Nanobody mutations against a Rotaria DED domain-containing protein

Target, a DED domain-containing protein from unclassified Rotaria: MSGDFDFRALLLKIQDLLSDNDRHRFLFLLGEDVPRYLRDDPSLSGTLHVLESLFEQAIISNQDCDYLIKAFKKIHCNDAAKRLEGSFLQSLAKIRI

Starting nanobody: QVQLQESGGGLVQAGGSLRLSCAASGSISSFINMDWDRQAPGKQRELVATIGRRGTALYADSVKGRFTISRDNAKNTVYLQMNSLKPEDTAVYYCNAVRRTGRHGTEDYWGQGTQVTVSS

Structure prediction before any mutation:
Amino acid sequence: MSGDFDFRALLLKIQDLLSDNDRHRFLFLLGEDVPRYLRDDPSLSGTLHVLESLFEQAIISNQDCDYLIKAFKKIHCNDAAKRLEGSFLQSLAKIRI
Amino acid sequence: QVQLQESGGGLVQAGGSLRLSCAASGSISSFINMDWDRQAPGKQRELVATIGRRGTALYADSVKGRFTISRDNAKNTVYLQMNSLKPEDTAVYYCNAVRRTGRHGTEDYWGQGTQVTVSS
């Protein structure tokens, strides 16, 4: 199973834990990093399209999630940030074994 | 390709400090992660610290609070500040960098390592 698949599964879990207010704040923070029509849809579906746009722009990947960690910290979703940090650190340690 | 050279290792008493440097022969701004690993005799190599291209630093539990990783893109150098050193920190420390080679591929670069020895 690819690291990308596992990373996307983690992002789905994190999105399921976010409130509507968290998603609004997330989209506001991202600003011009995504097209406006994606920022105007704070639904779960709209948020997933935003994440896909970030993947397509190579702003995030399973090996580069610094952007998302910083974003979640900025909107005070510290549990989401910690889940990303922990999963990434585990992935790096596992590669070394 | 890009070469990594570690420096700053040596012998230090427990409780002391060392600062390791990892100089790259080219720009590090394209690397997505730069890491410090260590390997003690008879043990597997373990991740010590990692820093992303936007500066998020993560640490192994065994060094959290004592070690600090940083990167200076202008100098193409990554640092590891090691404080409150313990004999258990004795190891060869390796610098590692990861660069994207395409949409789904990556490439790892490793230094030759620098010895850190902490006497009790």
């Amino acid at each position: 199973m690819s690291g990308d698949f596992d990373f996307r599964a983690l992002l789905l879990k994190i999105q399921d834990l976010l409130s509507d207010n968290d998603r609004h704040r997330f989209l506001f923070l991202l600003g011009e990093d995504v097209p406006r029509y994606l920022r105007d849809d704070p639904s779960l579906s709209g948020t997933l399209h935003v994440l896909e746009s970030l993947f397509e722009q190579a702003i995030i990947s399973n090996q580069d999630c610094d952007y998302l960690i910083k974003a979640f910290k900025k909107i005070h979703c510290n549990d989401a940030a910690k889940r990303l940090e922990g999963s990434f650190l585990q992935s790096l340690a596992k590669i070394r074994i | 390709q890009v070469q990594l050279q570690e420096s700053g290792g040596g012998l230090v008493q427990a409780g002391g400090s060392l600062r390791l440097s990892c100089a790259a022969s080219g720009s590090i701004s394209s690397f997505i992660n730069m890491d410090w690993d260590r390997q003690a005799p008879g043990k597997q190599r373990e991740l010590v610290a990692t820093i992303g291209r936007r500066g998020t630093a993560l640490y192994a539990d065994s060094v959290k609070g004592r070690f600090t990783i940083s990167r200076d893109n202008a100098k193409n150098t990554v640092y590891l500040q090691m404080n409150s050193l313990k004999p258990e920190d004795t190891a060869v420390y390796y610098c590692n960098a990861v660069r994207r080679t395409g949409r789904h591929g990556t490439e790892d670069y490793w230094g030759q390592g620098t010895q850190v020895t902490v006497s009790s």

The largely helical target site offers a polar patch (Gln63, Asp64, Asp66, Lys70) and a hydrophobic face (Phe88, Leu89, Leu92) flanked by Glu85 and Arg96. Numbering is sequential along each chain, not by an antibody scheme. All structures and binding changes here come from computation, not the lab. Each trial mutates the parent, the best binder so far.

1. Problem: Histidine in place of Ile32, tyrosine in place of Arg53 and arginine in place of Gly55 come together. Ile32 packs against target Gln63 and Asp64, Arg53 bonds to target Asp64 and Ala58, and Gly55's backbone bonds to target Asp66. Is binding predicted to improve? Solution: No, it falls sharply, and the parent stays. No reliable pose emerges, and no single mutation can be blamed.

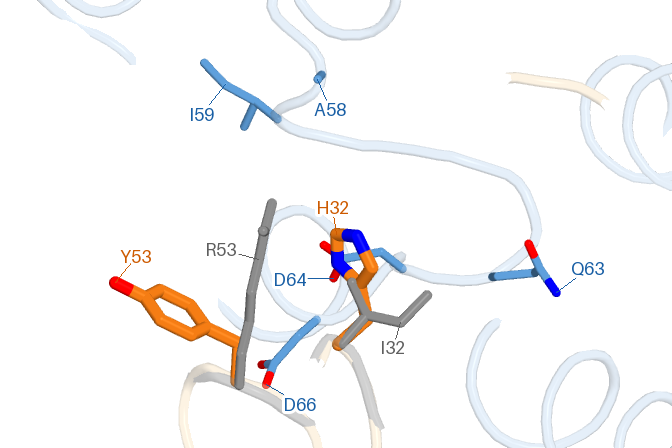
Histidine at 32 and tyrosine at 53, overlaid on the parent's pose near target Gln63 and Asp64, with old side chains gray, new ones orange and target residues blue. Throughout, dashed lines are the polar contacts of just the one model drawn; a bond that most other predictions lack is treated as absent in the text.

2. Problem: The variant has leucine in place of Gly52, a CDR2 residue that only grazes target Asp66. Is predicted binding better or worse? Solution: Far better, and this becomes the parent. Leu52 packs against target Asp66 and Phe88, probably filling a gap, although binder Arg53 loses its hydrogen bond to the target Ala58 backbone.

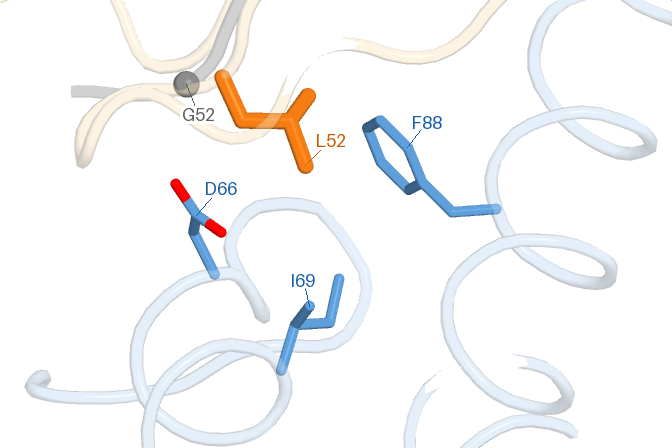
Leucine at 52 with target Asp66, Ile69 and Phe88.

3. Problem: Does asparagine in place of Gly55, whose backbone hydrogen-bonds to target Asp66, hurt predicted binding? Solution: No, it is essentially neutral, and the parent stays. The bond persists, presumably because it needs no side chain.

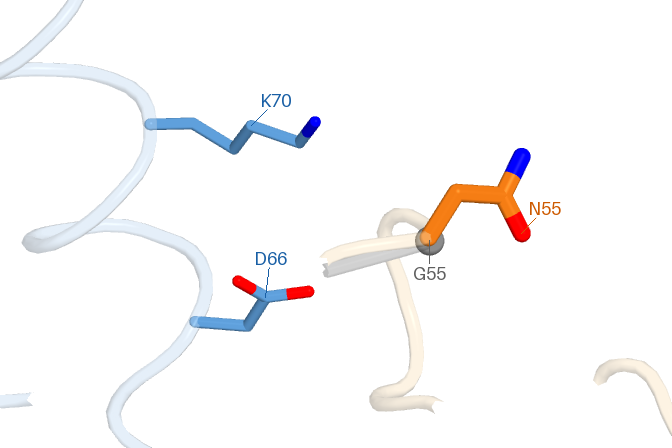
Asparagine at 55 with target Asp66 and Lys70.

4. Problem: This trial puts threonine in place of Ile32, asparagine in place of Asp35 and lysine in place of Arg54. Ile32 rests on target Gln63 and Asp64, Asp35 pairs with target Arg96, and Arg54 lies along target Asp66, Tyr67 and Lys70. Summarise the predicted consequence. Solution: Greatly reduced binding, so the parent stays. Thr32 hardly reaches its partners, Asn35 touches Arg96 without a salt bridge, and Lys54 leaves Tyr67. Any of these losses could contribute.

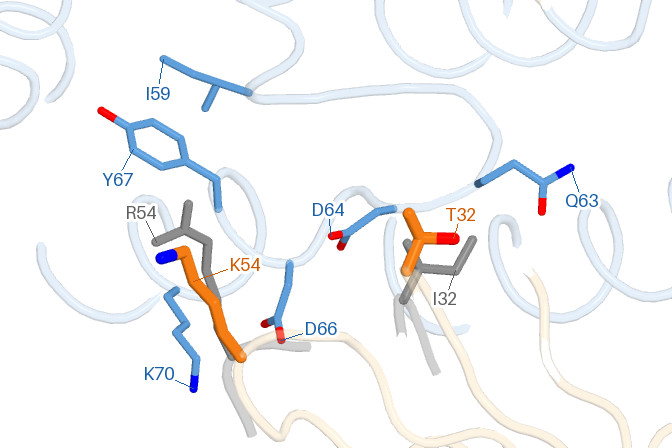
Lysine at 54 and threonine at 32 with target Gln63, Asp64, Asp66 and Lys70.

5. Problem: What is the verdict on proline in place of Asn33, aspartate in place of Gly55 and phenylalanine in place of Leu58? Asn33 brushes target Phe88 and Leu92, Gly55 bonds to target Asp66, and Leu58 packs against target Glu85 and Leu89. Solution: Strongly detrimental in the prediction, so the parent stays. Without a dependable pose, contacts cannot explain the result.

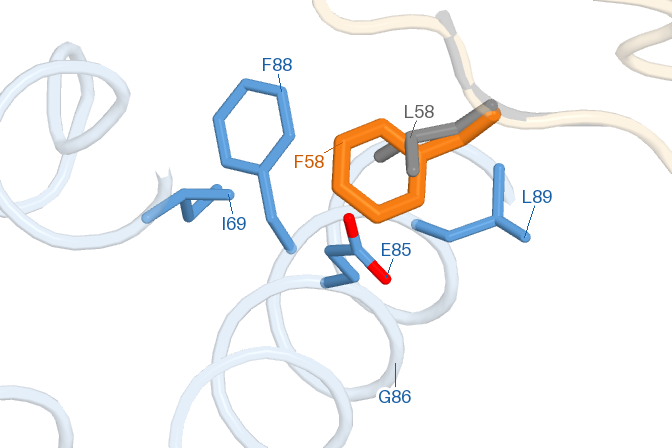
Phenylalanine at 58, overlaid on the parent's pose near target Glu85, Phe88 and Leu89.

6. Problem: Thr50 in CDR2 sits against target Leu92. State whether tyrosine in place of Thr50 is predicted to be favourable. Solution: Highly unfavourable, and the parent stays. The model finds no convincing pose, perhaps because the ring is too large for this spot.

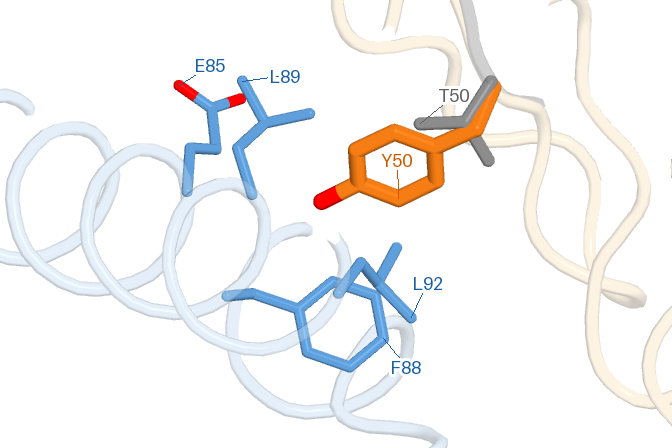
Tyrosine at 50 with target Phe88, Leu89 and Leu92.

7. Problem: Thr56 hydrogen-bonds to target Asp66 through both backbone and side chain. Does methionine in place of Thr56 enhance predicted binding? Solution: No, it greatly reduces it, and the parent stays. The pose becomes uncertain. Methionine lacks the hydroxyl that probably helps anchor CDR2.

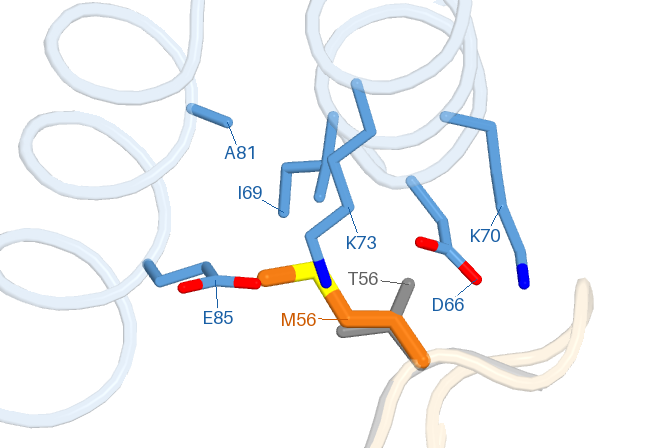
Methionine at 56, overlaid on the parent's pose near target Asp66, Ile69 and Lys70.

8. Problem: In the parent, Arg100 of CDR3 forms a salt bridge with target Asp64. Is tryptophan in place of Arg100 expected to bind better or worse? Solution: Worse, so the parent stays. Trp100 leans on target Gln63, which apparently cannot make up for the lost charge pair.

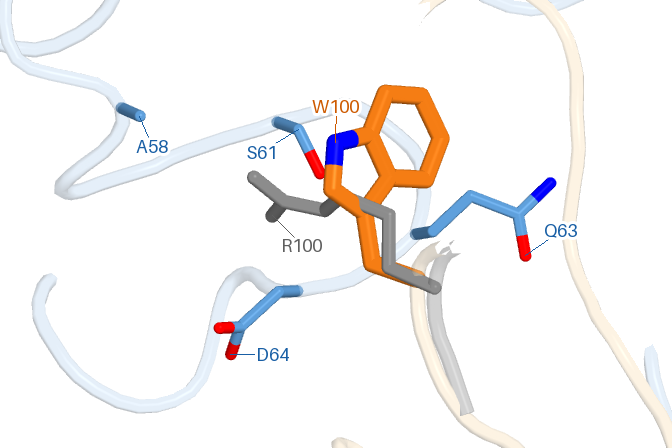
Tryptophan at 100 with target Gln63 and Asp64.

9. Problem: The variant carries valine in place of Thr50, lysine in place of Arg53 and aspartate in place of Thr56. The old residues contact target Leu92, Asp64 and Asp66, respectively. Does predicted binding suffer? Solution: Yes, heavily, and the parent stays. Val50 keeps its packing, but Lys53 loses the Asp64 salt bridge. Asp56 pairs with target Lys70 and Lys73 while nearing the like-charged target Glu85, and binder residues 55 and 56 both lose their bonds to Asp66. The new charge pairs seem a poor trade, though no mutation is isolated.

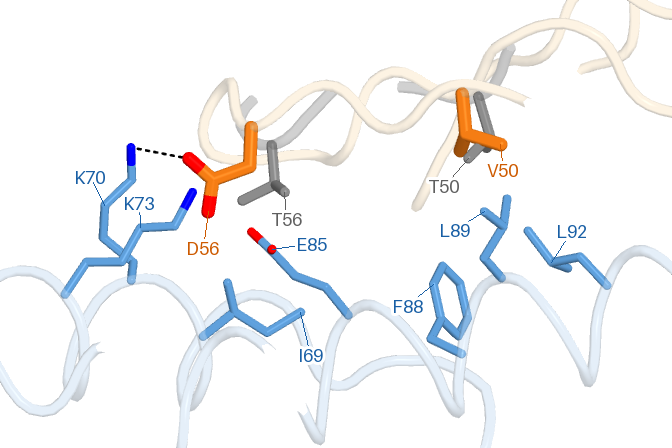
Aspartate at 56 and valine at 50 with target Lys70, Lys73, Glu85 and Leu92.

10. Problem: Arg54 packs along target Asp66, Tyr67 and Lys70, with a backbone bond to Asp66. Summarise the predicted effect of glutamate in place of Arg54. Solution: Much weaker binding, so the parent stays. Glu54 keeps the backbone bond but leaves Tyr67. A negative charge beside Asp66 is the likely cost.

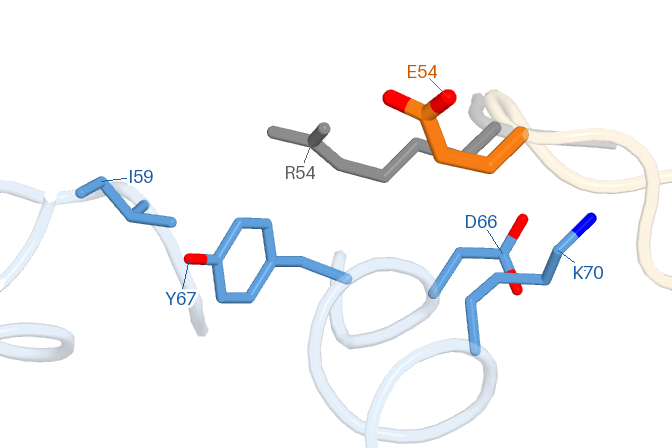
Glutamate at 54 with target Asp66, Tyr67 and Lys70.

11. Problem: Asn33 in CDR1 only skims target Phe88 and Leu92. What is the verdict on arginine in place of Asn33? Solution: Beneficial in the prediction, and this becomes the parent. Arg33 packs against both residues, and binder Arg100 gains contact with target Ala58. The long side chain's reach seems to outweigh its closeness to the like-charged target Arg96.

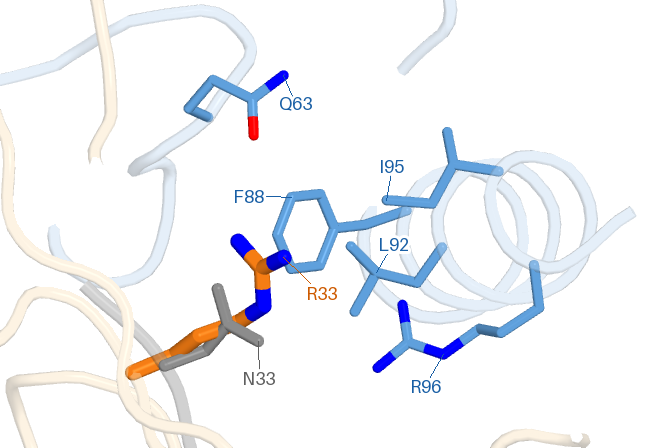
Arginine at 33 with target Phe88, Leu92 and Arg96.

12. Problem: State whether tryptophan in place of Arg54, which lies against target Asp66, Tyr67 and Lys70, is predicted to be favourable or unfavourable. Solution: Neither; it looks neutral, and the parent stays. Trp54 keeps the backbone bond and packs against Asp66 and Lys70, suggesting that positive charge and the Tyr67 contact are both dispensable.

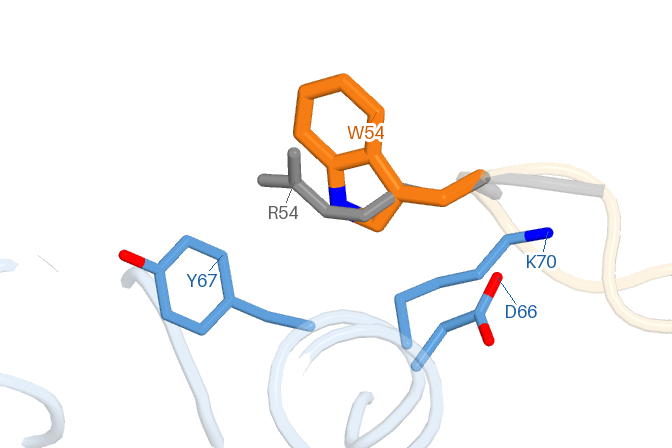
Tryptophan at 54 with target Asp66, Tyr67 and Lys70.

13. Problem: This trial combines leucine in place of Phe31, tyrosine in place of Arg54 and valine in place of Thr106. Phe31 has no lasting target contact, Arg54 meets target Asp66, Tyr67 and Lys70, and Thr106 rests on target Gln63. Is predicted binding enhanced? Solution: Yes, and all three pass into the new parent. Each position keeps the same contacts, so these neither explain the gain nor single out a mutation.

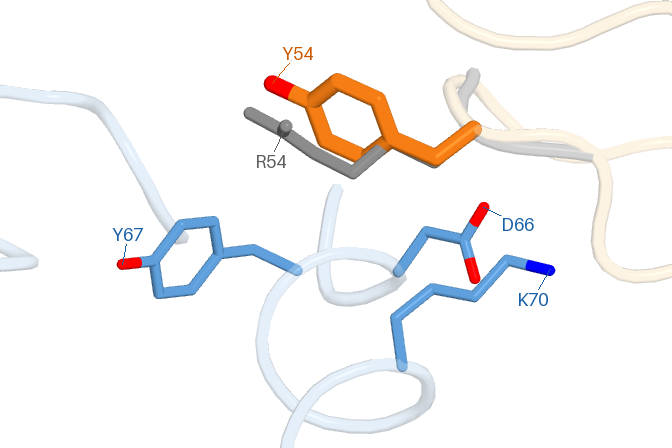
Tyrosine at 54 with target Asp66, Tyr67 and Lys70.

14. Problem: The variant has phenylalanine in place of Leu52, valine in place of Tyr54 and serine in place of Arg100. Leu52 touches target Asp66 and Phe88, Tyr54 spans target Asp66, Tyr67 and Lys70, and Arg100 pairs with target Asp64. Is predicted binding better or worse? Solution: Far worse, so the parent stays. Phe52 retains its partners, Val54 reaches only Lys70, and Ser100 loses steady contact. Binder Arg53 also loses its salt bridge to Asp64, so a weakened hold on the acidic patch may be responsible.

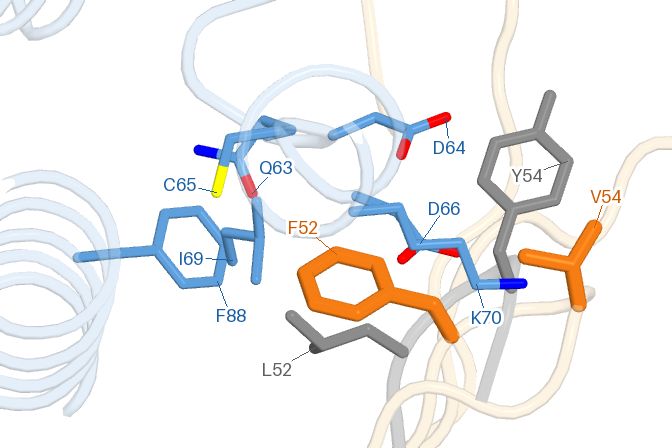
Phenylalanine at 52 and valine at 54 with target Asp66, Lys70 and Phe88.

15. Problem: Leu58 in CDR2 packs against target Glu85 and Leu89. Does tyrosine in place of Leu58 hurt predicted binding? Solution: Yes, severely, and the parent stays. Tyr58 keeps both contacts and adds a hydrogen bond to Glu85, yet binder Thr50 comes off target Leu92. The ring may disturb neighbouring packing.

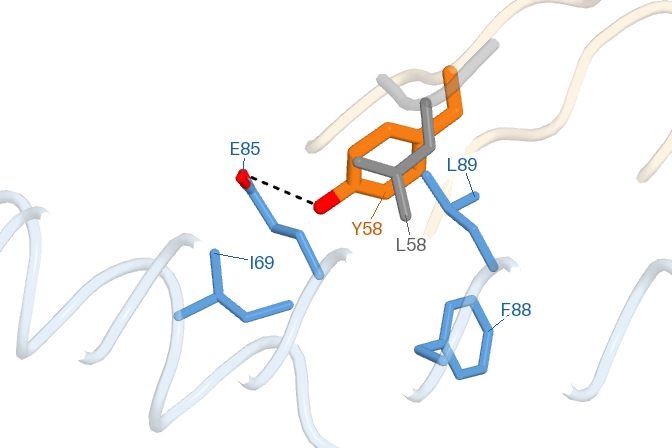
Tyrosine at 58 with target Glu85, Phe88 and Leu89.

16. Problem: Arg103 in CDR3 rests against target Glu56. Summarise the predicted consequence of methionine in place of Arg103. Solution: Essentially unaltered binding, so the parent stays. Met103 only brushes target Phe55, Glu56 and Ser61, suggesting that this contact contributes little.

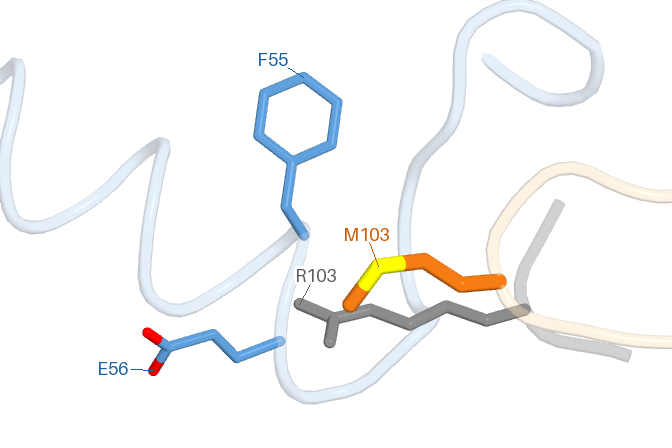
Methionine at 103 with target Phe55 and Glu56.

17. Problem: What is the verdict on tryptophan in place of Leu58, which touches target Glu85 and Leu89? Solution: Strongly detrimental in the prediction, and the parent stays. Trp58 keeps only Leu89, and binder Thr50 again loses target Leu92. Excess bulk would fit all the aromatic variants tried here.

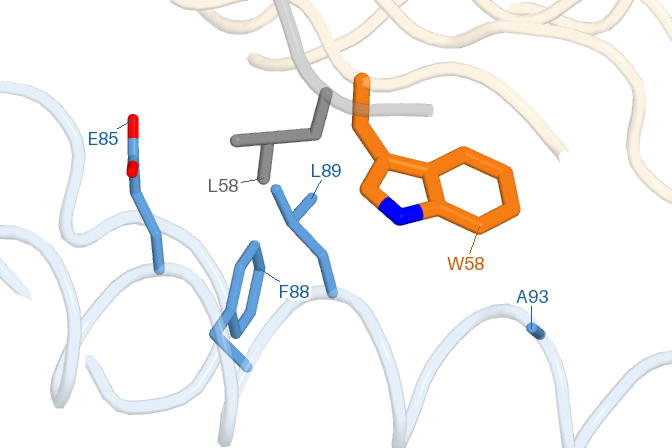
Tryptophan at 58 with target Glu85, Phe88 and Leu89.

The best design comes from trial 13 and carries Leu31, Arg33, Leu52, Tyr54 and Val106. It has a confidently modelled interface and is predicted to bind far better than the start.

Final nanobody: QVQLQESGGGLVQAGGSLRLSCAASGSISSLIRMDWDRQAPGKQRELVATILRYGTALYADSVKGRFTISRDNAKNTVYLQMNSLKPEDTAVYYCNAVRRTGRHGVEDYWGQGTQVTVSS

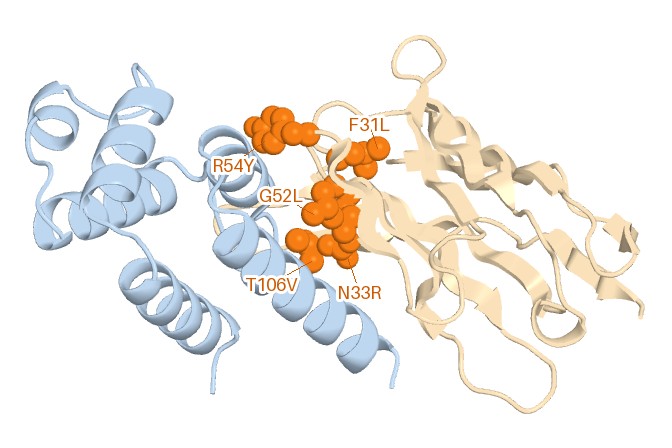
The whole final complex, with the target pale blue, the binder pale orange and side chains that differ from the start as orange spheres.

Against the target's hydrophobic face, the predictions favour well-fitted packing: leucine at binder position 52 and a long arginine at 33 reaching Phe88, small threonine at 50 on Leu92, and leucine at 58 on Leu89. At the acidic patch, they favour keeping binder Arg53 and Arg100 paired with target Asp64, and the backbone of binder residues 54 to 56, plus the Thr56 hydroxyl, bonded to target Asp66. Binder Asp35 and Asp37 pair with target Arg96, though neither is tested alone. Binder position 54 accepts arginine or a large aromatic, while 55 tolerates asparagine and 103 methionine. The predictions disfavour aromatic rings at 50 and 58, glutamate at 54, and giving up the hydroxyl at 56 or the positive charge at 100.